Interviewer: The target is a winged helix-turn-helix domain-containing protein from a Deltaproteobacteria bacterium: MNTHGDKQRQFVLECLQRSSCSIPEFRALGVLHSAARVMELRRVGHRIITEMEWSVAEDGKRHRVGRYTWMGREAEACPPQN

The starting antibody Fv is: VH: QVQLVESGPGLVQPSQSLSITCTVSGFSLTDSSIHWVRQSPGKGLEWLGVIRSDGSTLYNAAFISRLSITKDNSKSQVFFKMNSLQPNDTAVYYCDRYYITDGLYSYWGQGTLVTVSA VL: DVLMTQSPLSLPVSLGDQASISCRSSQTLLYGSRLNFLEWYLQKPGQSPKLLIYKTSQRAYGVPDRFSGSGSGTDFTLKISRVEAEDLGVYYCFQLTPNTSTFGGGTKLEIK

Backbone model:
């Protein structure tokens, strides 16, 4: 059974598998804590990079913000055979 | 290279269940989400649900009581099941994969027509 | 839940015309959101839909620059600056949200 936090984490994964997304873009989509969701995804083996970009805030000023890109899953070690 | 192929029953009787298999090639289901969409003459495209790379699902609320999407990653197959079909469920059913961050593109199957007898 | 309303339902044009297709989301209950994850698809007769625009304004690979998308909040527009014969077909908007995804009803672009 999925909780509300699980739904947001799954939504973040779906978005990132479709396109890179910035932190402001996630906030606009209703994901207020995208960094935490990304951290959770990294913990379970998703490779997600963060790149900084300029964004214009509501006050008209530019700010450096993070953009997330999903790069696939991390390879898992093969278990010993015997 | 990337391909999705829907395989379904064609004709379904009212009140029966529909099962469609989406067989994929050229990519892994552990790295992609698969969406299900149908198209009927009167309604155009209608999103039904998604199964994500980790196996989690999200369904259109209008279908959640009768829809189940599952998959077998090792067989590269996604399974769509919908219960209690009625004539207005007659449509072409698609599975699709959408991915552009690594140079892949949106890919749709050719669709499978499902007719529910009146 | 979320409804996507497209207009017009049919858009007759001459080749070379500009075309403008509108999509409106009923997403007034998604508190705090100012951006929809909004896509545009073209379906030509006998074909599966093809992605044109993602994230409101980004062209998919291989899509000509005569296609442009814009909008914010609940109102979105697809523009074609000079319609060619290959552009004819049915255009759909699509919205991805945390709780659901929804297609618009479609707009048929056809020759007058």

Where do they meet?

Designer: Mainly along the target helix bearing Gln10, Phe11, Glu14 and Arg18, with Glu25 and Trp70 also involved. HC and LC mark the antibody's heavy and light chains, each numbered sequentially; unmarked residues are the target's. All structures and binding effects here are computed and await experimental confirmation.

Interviewer: What's the verdict on HC Tyr99→Pro with HC Ile100→Ser?

Designer: Unfavourable, with weaker predicted binding. In our reference, the starting design, HC Tyr99 rests against Trp70 and HC Ile100 grazes Gln17 and Arg18. The mutant has no reliable placement, perhaps because proline removes the aromatic contact and constrains CDR-H3.

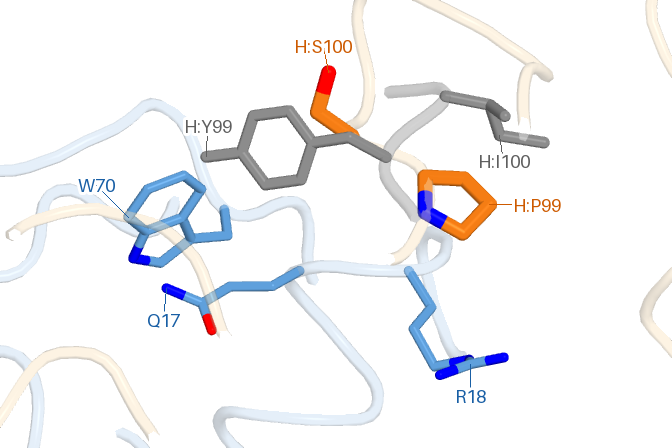
HC Tyr99→Pro and Ile100→Ser overlaid on the reference pose near Gln17, Arg18 and Trp70, with old side chains gray, new ones orange and target residues blue. Here and below, any dashes link polar atoms that lie close in one sampled model; only those that persist from model to model count as bonds in the text.

Interviewer: What's the effect of HC Tyr99→Pro with HC Thr101→Val?

Designer: Negative, by prediction. HC Thr101 only brushes Trp70, and the pose is again uncertain. The shared proline is the natural suspect, though it never appears alone.

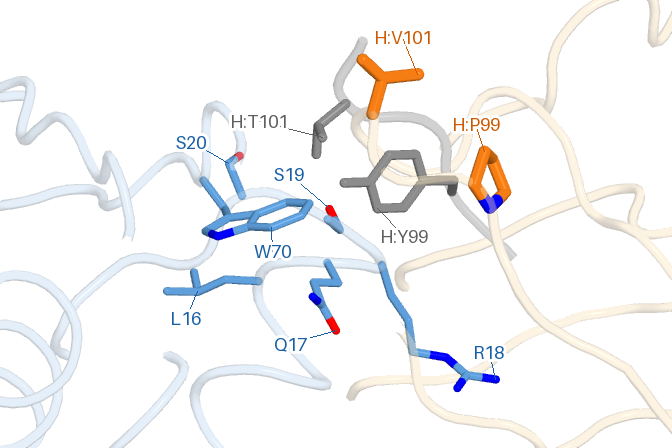
HC Tyr99→Pro and Thr101→Val near Gln17, Arg18 and Trp70.

Interviewer: Characterise HC Arg52→Leu with HC Tyr99→Met.

Designer: Unfavourable: predicted binding suffers. HC Arg52 hydrogen-bonds to Gln10's backbone and pairs with Glu14. Leucine can do neither, and methionine offers Trp70 no ring. With no dependable pose, either could be responsible.

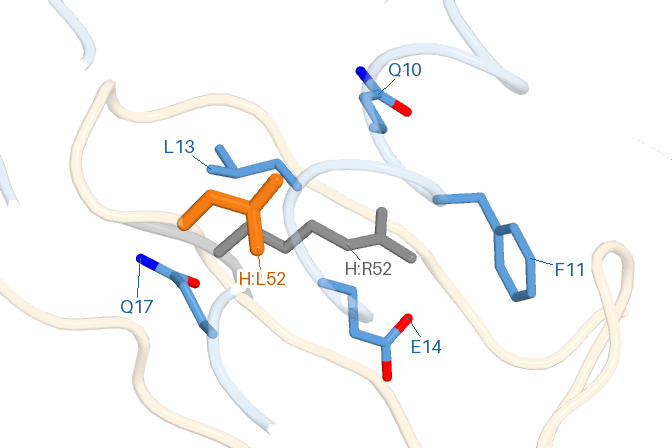
HC Arg52→Leu beside Gln10 and Glu14.

Interviewer: Would HC Tyr99→Phe with LC Leu35→Ile hurt the grip?

Designer: No, binding should hold about steady in the model. The phenylalanine meets Pro80 instead of Trp70, while isoleucine lies against Glu25 as leucine does. HC Asp31 gains a salt bridge to Arg73 and HC Ser33 loses its hydrogen bond to Glu14, possibly an even trade. The reference stays.

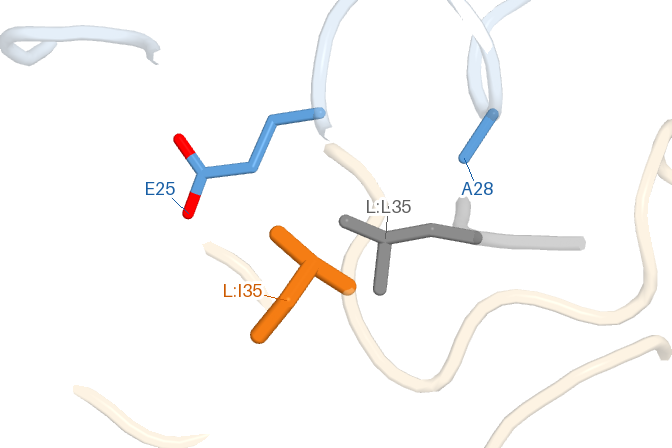
LC Leu35→Ile beside Glu25 and Ala28.

Interviewer: What's the verdict on HC Ser33→Thr with HC Val50→Asn?

Designer: Unfavourable, with weaker binding expected. HC Ser33 hydrogen-bonds to Glu14, which HC Val50 just reaches. Threonine keeps a hydroxyl, but its extra methyl or the new amide may disturb that arrangement; the pose is too uncertain to tell.

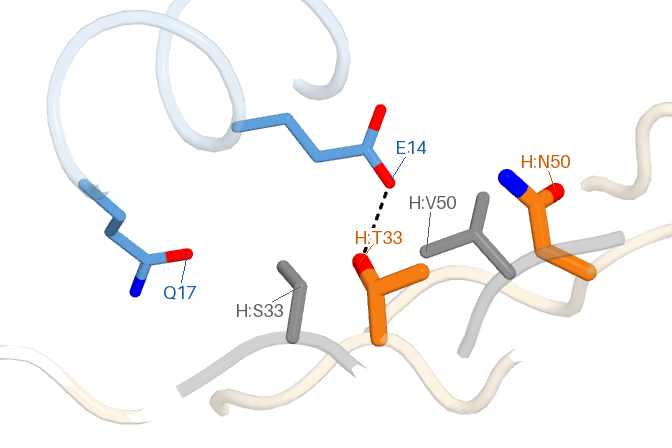
HC Ser33→Thr and Val50→Asn near Glu14 and Gln17.

Interviewer: And the effect of HC Arg52→Tyr with LC Arg34→Gly?

Designer: Positive, in the prediction, so both mutations enter the reference. Tyrosine lies against Gln10, giving up arginine's hydrogen bond and its salt bridge to Glu14, while HC Asp31 pairs with Arg73. LC position 34 makes no lasting contact either way. Shedding positive charge may suit this arginine-rich target, but neither mutation can take the credit alone.

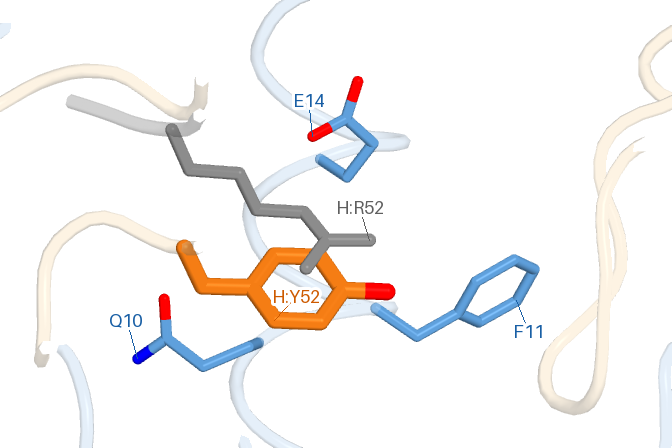
HC Arg52→Tyr beside Gln10, Phe11 and Glu14.

Interviewer: Characterise HC Ser56→Gln with LC Leu96→Pro.

Designer: Very unfavourable: modelled binding suffers greatly, and no clear pose emerges. HC Ser56 only skims Gln10, but LC Leu96 nestles against Phe11, Glu14 and Arg18. Proline probably sacrifices that fit and may distort CDR-L3.

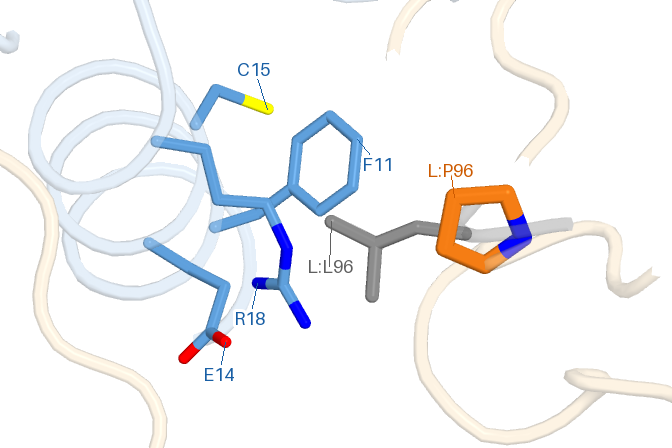
LC Leu96→Pro overlaid on the reference pose near Phe11, Glu14 and Arg18.

Interviewer: Would HC Ser53→Tyr with LC Lys55→Trp hurt the grip?

Designer: Yes, it's predicted to weaken binding sharply. HC Ser53 hydrogen-bonds to Gln10. LC Lys55, though close to the positive Arg67, bonds to Ser20's backbone and pairs with Glu25. Bulky rings seem poor substitutes for these polar links, and the mutant can't be placed reliably.

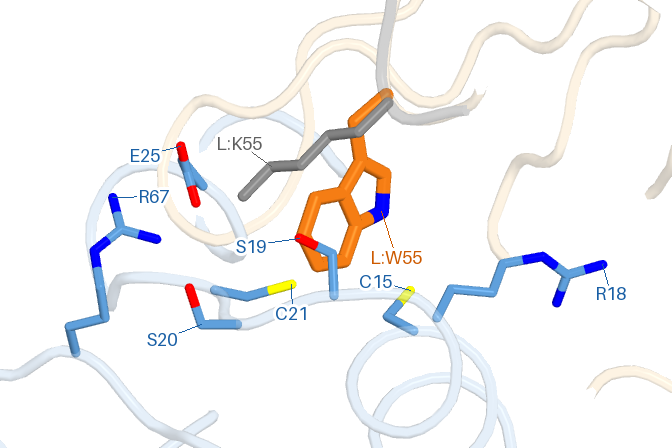
LC Lys55→Trp overlaid on the reference pose near Ser20, Glu25 and Arg67.

Interviewer: What's the verdict on HC Asp54→Thr with LC Glu39→Arg?

Designer: Much weaker predicted binding, with an unresolved pose. HC Asp54 sits against Gln10, and LC Glu39 forms a salt bridge with Arg18. Reversing that charge would set arginine against arginine, the likelier cause.

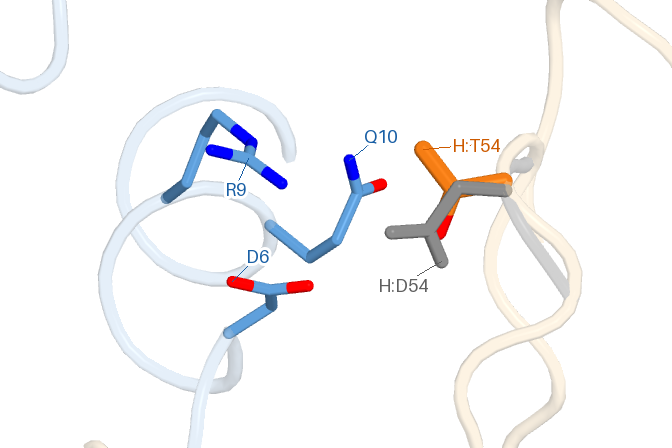
HC Asp54→Thr overlaid on the reference pose near Asp6, Arg9 and Gln10.

Interviewer: What's the effect of HC Tyr52→Phe with HC Tyr99→Trp?

Designer: Strongly negative, as computed. The tyrosines contact Gln10 and Trp70, respectively. Both replacements are aromatic, yet the pose becomes unreliable. The lost hydroxyl at HC 52 or the larger ring at HC 99 might matter, but the contacts don't settle it.

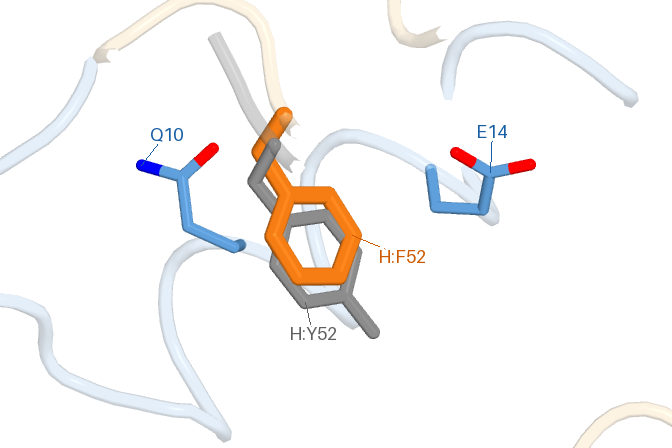
HC Tyr52→Phe beside Gln10 and Glu14.

Interviewer: Characterise HC Tyr99→Ile with LC Leu96→Tyr.

Designer: Unfavourable: expected binding suffers. Isoleucine leaves Trp70 and just grazes Gln17. The new tyrosine keeps leucine's Phe11 and Arg18 contacts, trades Glu14 for Cys15, and hydrogen-bonds to Arg18. However, LC Tyr31 loses Arg27 and LC Phe37 loses Arg18, so the new bond apparently doesn't cover the cost.

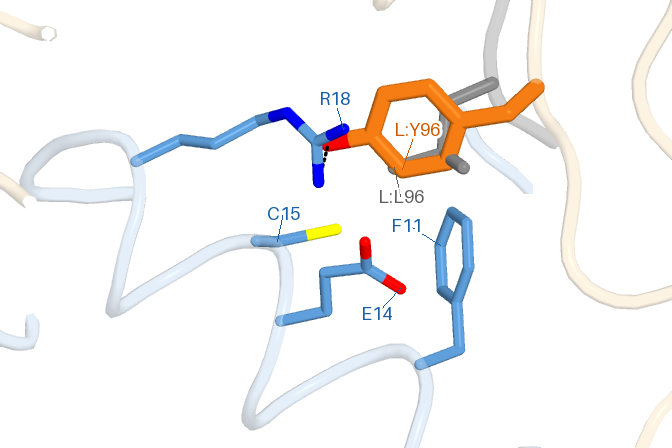
LC Leu96→Tyr beside Phe11, Glu14, Cys15 and Arg18.

Interviewer: Would LC Tyr31→Asn with LC Glu39→Pro hurt the grip?

Designer: Yes, severely, according to the model, which finds no convincing pose. LC Tyr31 leans on Arg27 and Leu32, a span asparagine is unlikely to cover. Proline removes the charge that pairs with Arg18, again pointing to LC Glu39 without isolating it.

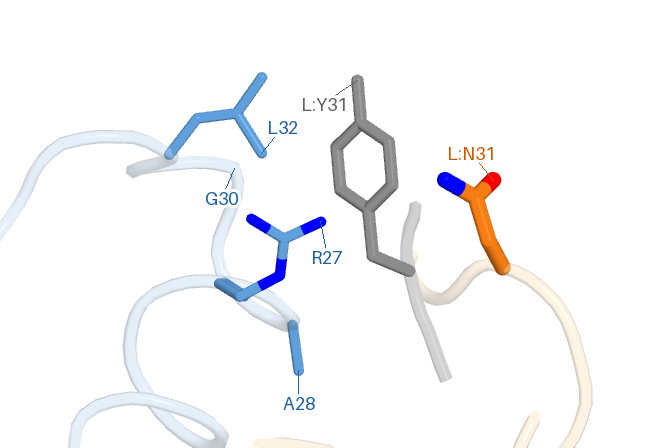
LC Tyr31→Asn near Arg27, Ala28 and Leu32.

Interviewer: What's the verdict on HC Asp31→Leu with HC His35→Arg?

Designer: Very unfavourable, with far weaker predicted binding. HC Asp31 pairs with Arg73 and bonds to Gln17 through its backbone; HC His35 hydrogen-bonds to Glu14. Leucine can't make polar side-chain contacts, and arginine may be too long despite complementing Glu14's charge. The pose is uncertain, so that remains inference.

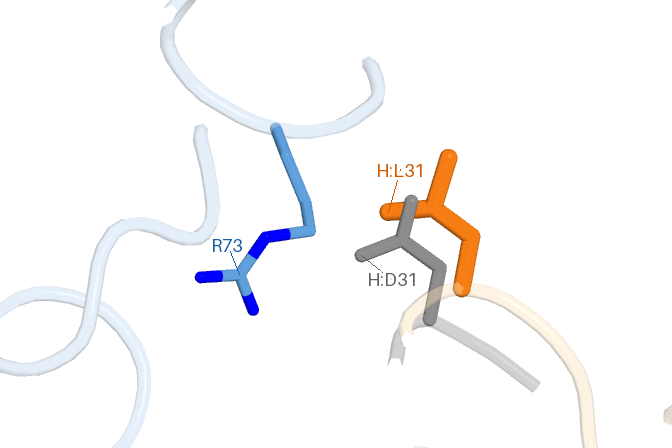
HC Asp31→Leu overlaid on the reference pose beside Arg73.

Interviewer: What's the effect of HC Asp54→Ser with LC Leu35→Asp?

Designer: Positive, by prediction, and both join the reference. Serine keeps the Gln10 contact, and dropping the negative charge may let CDR-H2 approach Asp6: HC Ser56 now hydrogen-bonds to it, and HC Thr57 makes a backbone bond with Lys7. LC Leu35 has no persistent contact in the outgoing reference, whereas aspartate makes a backbone hydrogen bond with Glu25 despite their like charges. HC His35 gains a bond to Arg18, while LC Tyr31 loses Arg27 and LC Phe37 loses Arg18.

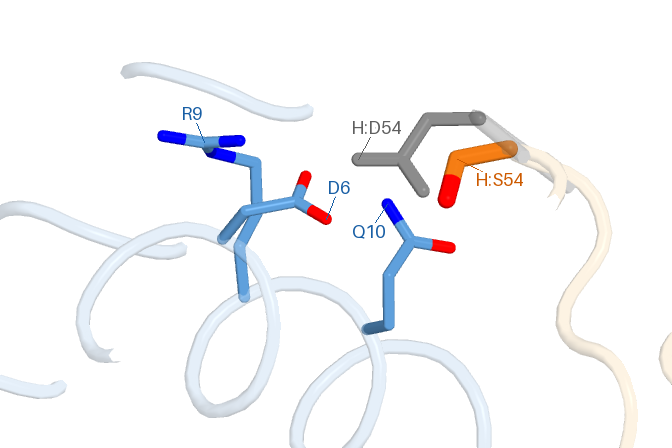
HC Asp54→Ser near Asp6, Arg9 and Gln10.

Interviewer: Characterise HC Asp31→Thr with LC Ser101→Phe.

Designer: Favourable: predicted binding improves, and both are kept. Threonine gives up the Arg73 salt bridge but stays against that residue, retains the backbone bond to Gln17, touches Trp70 and hydrogen-bonds to Glu76. HC Thr30 adds a backbone bond with Arg73. Where serine makes no lasting contact, phenylalanine covers Phe11 and Glu14, taking over from LC Leu96. Either mutation could drive the gain.

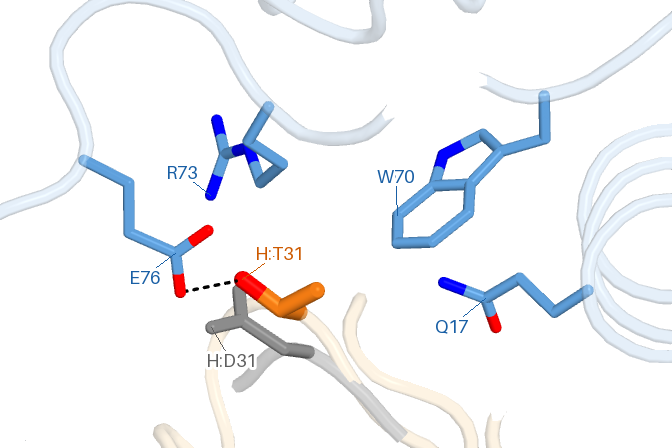
HC Asp31→Thr among Gln17, Trp70, Arg73 and Glu76.

Interviewer: Which design comes out best?

Designer: That last mutant, with a confidently modelled interface and far better predicted binding than the start. It carries HC Asp31→Thr, Arg52→Tyr and Asp54→Ser, plus LC Arg34→Gly, Leu35→Asp and Ser101→Phe.

Its sequence is: VH: QVQLVESGPGLVQPSQSLSITCTVSGFSLTTSSIHWVRQSPGKGLEWLGVIYSSGSTLYNAAFISRLSITKDNSKSQVFFKMNSLQPNDTAVYYCDRYYITDGLYSYWGQGTLVTVSA VL: DVLMTQSPLSLPVSLGDQASISCRSSQTLLYGSGDNFLEWYLQKPGQSPKLLIYKTSQRAYGVPDRFSGSGSGTDFTLKISRVEAEDLGVYYCFQLTPNTFTFGGGTKLEIK

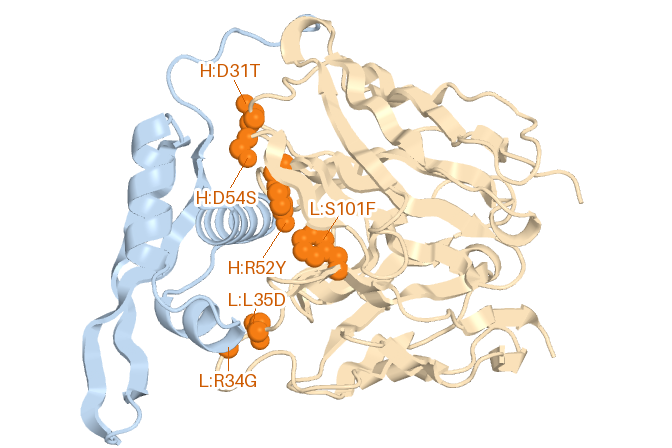
The final complex, with the target pale blue, the binder pale orange and side chains that differ from the start as orange spheres.

Interviewer: So what does this target want from a binder?

Designer: The predictions favour polar partners along the helix: HC Ser33 and His35 for Glu14, and small, uncharged serines at HC 53, 54 and 56 for Gln10 and Asp6. They favour LC Glu39 opposite Arg18, LC Lys55 opposite Glu25, and HC Thr31 beside Arg73 and Glu76. Rings suit HC Tyr52 on Gln10, HC Tyr99 on Trp70 and LC Phe101 on Phe11, with LC Leu96 against Arg18.

Since the mutations come in pairs, individual roles remain inferred. Still, the predictions argue against proline at contact positions, bulky replacements for polar anchors, removing LC Glu39's negative charge, and non-aromatic residues at HC 99.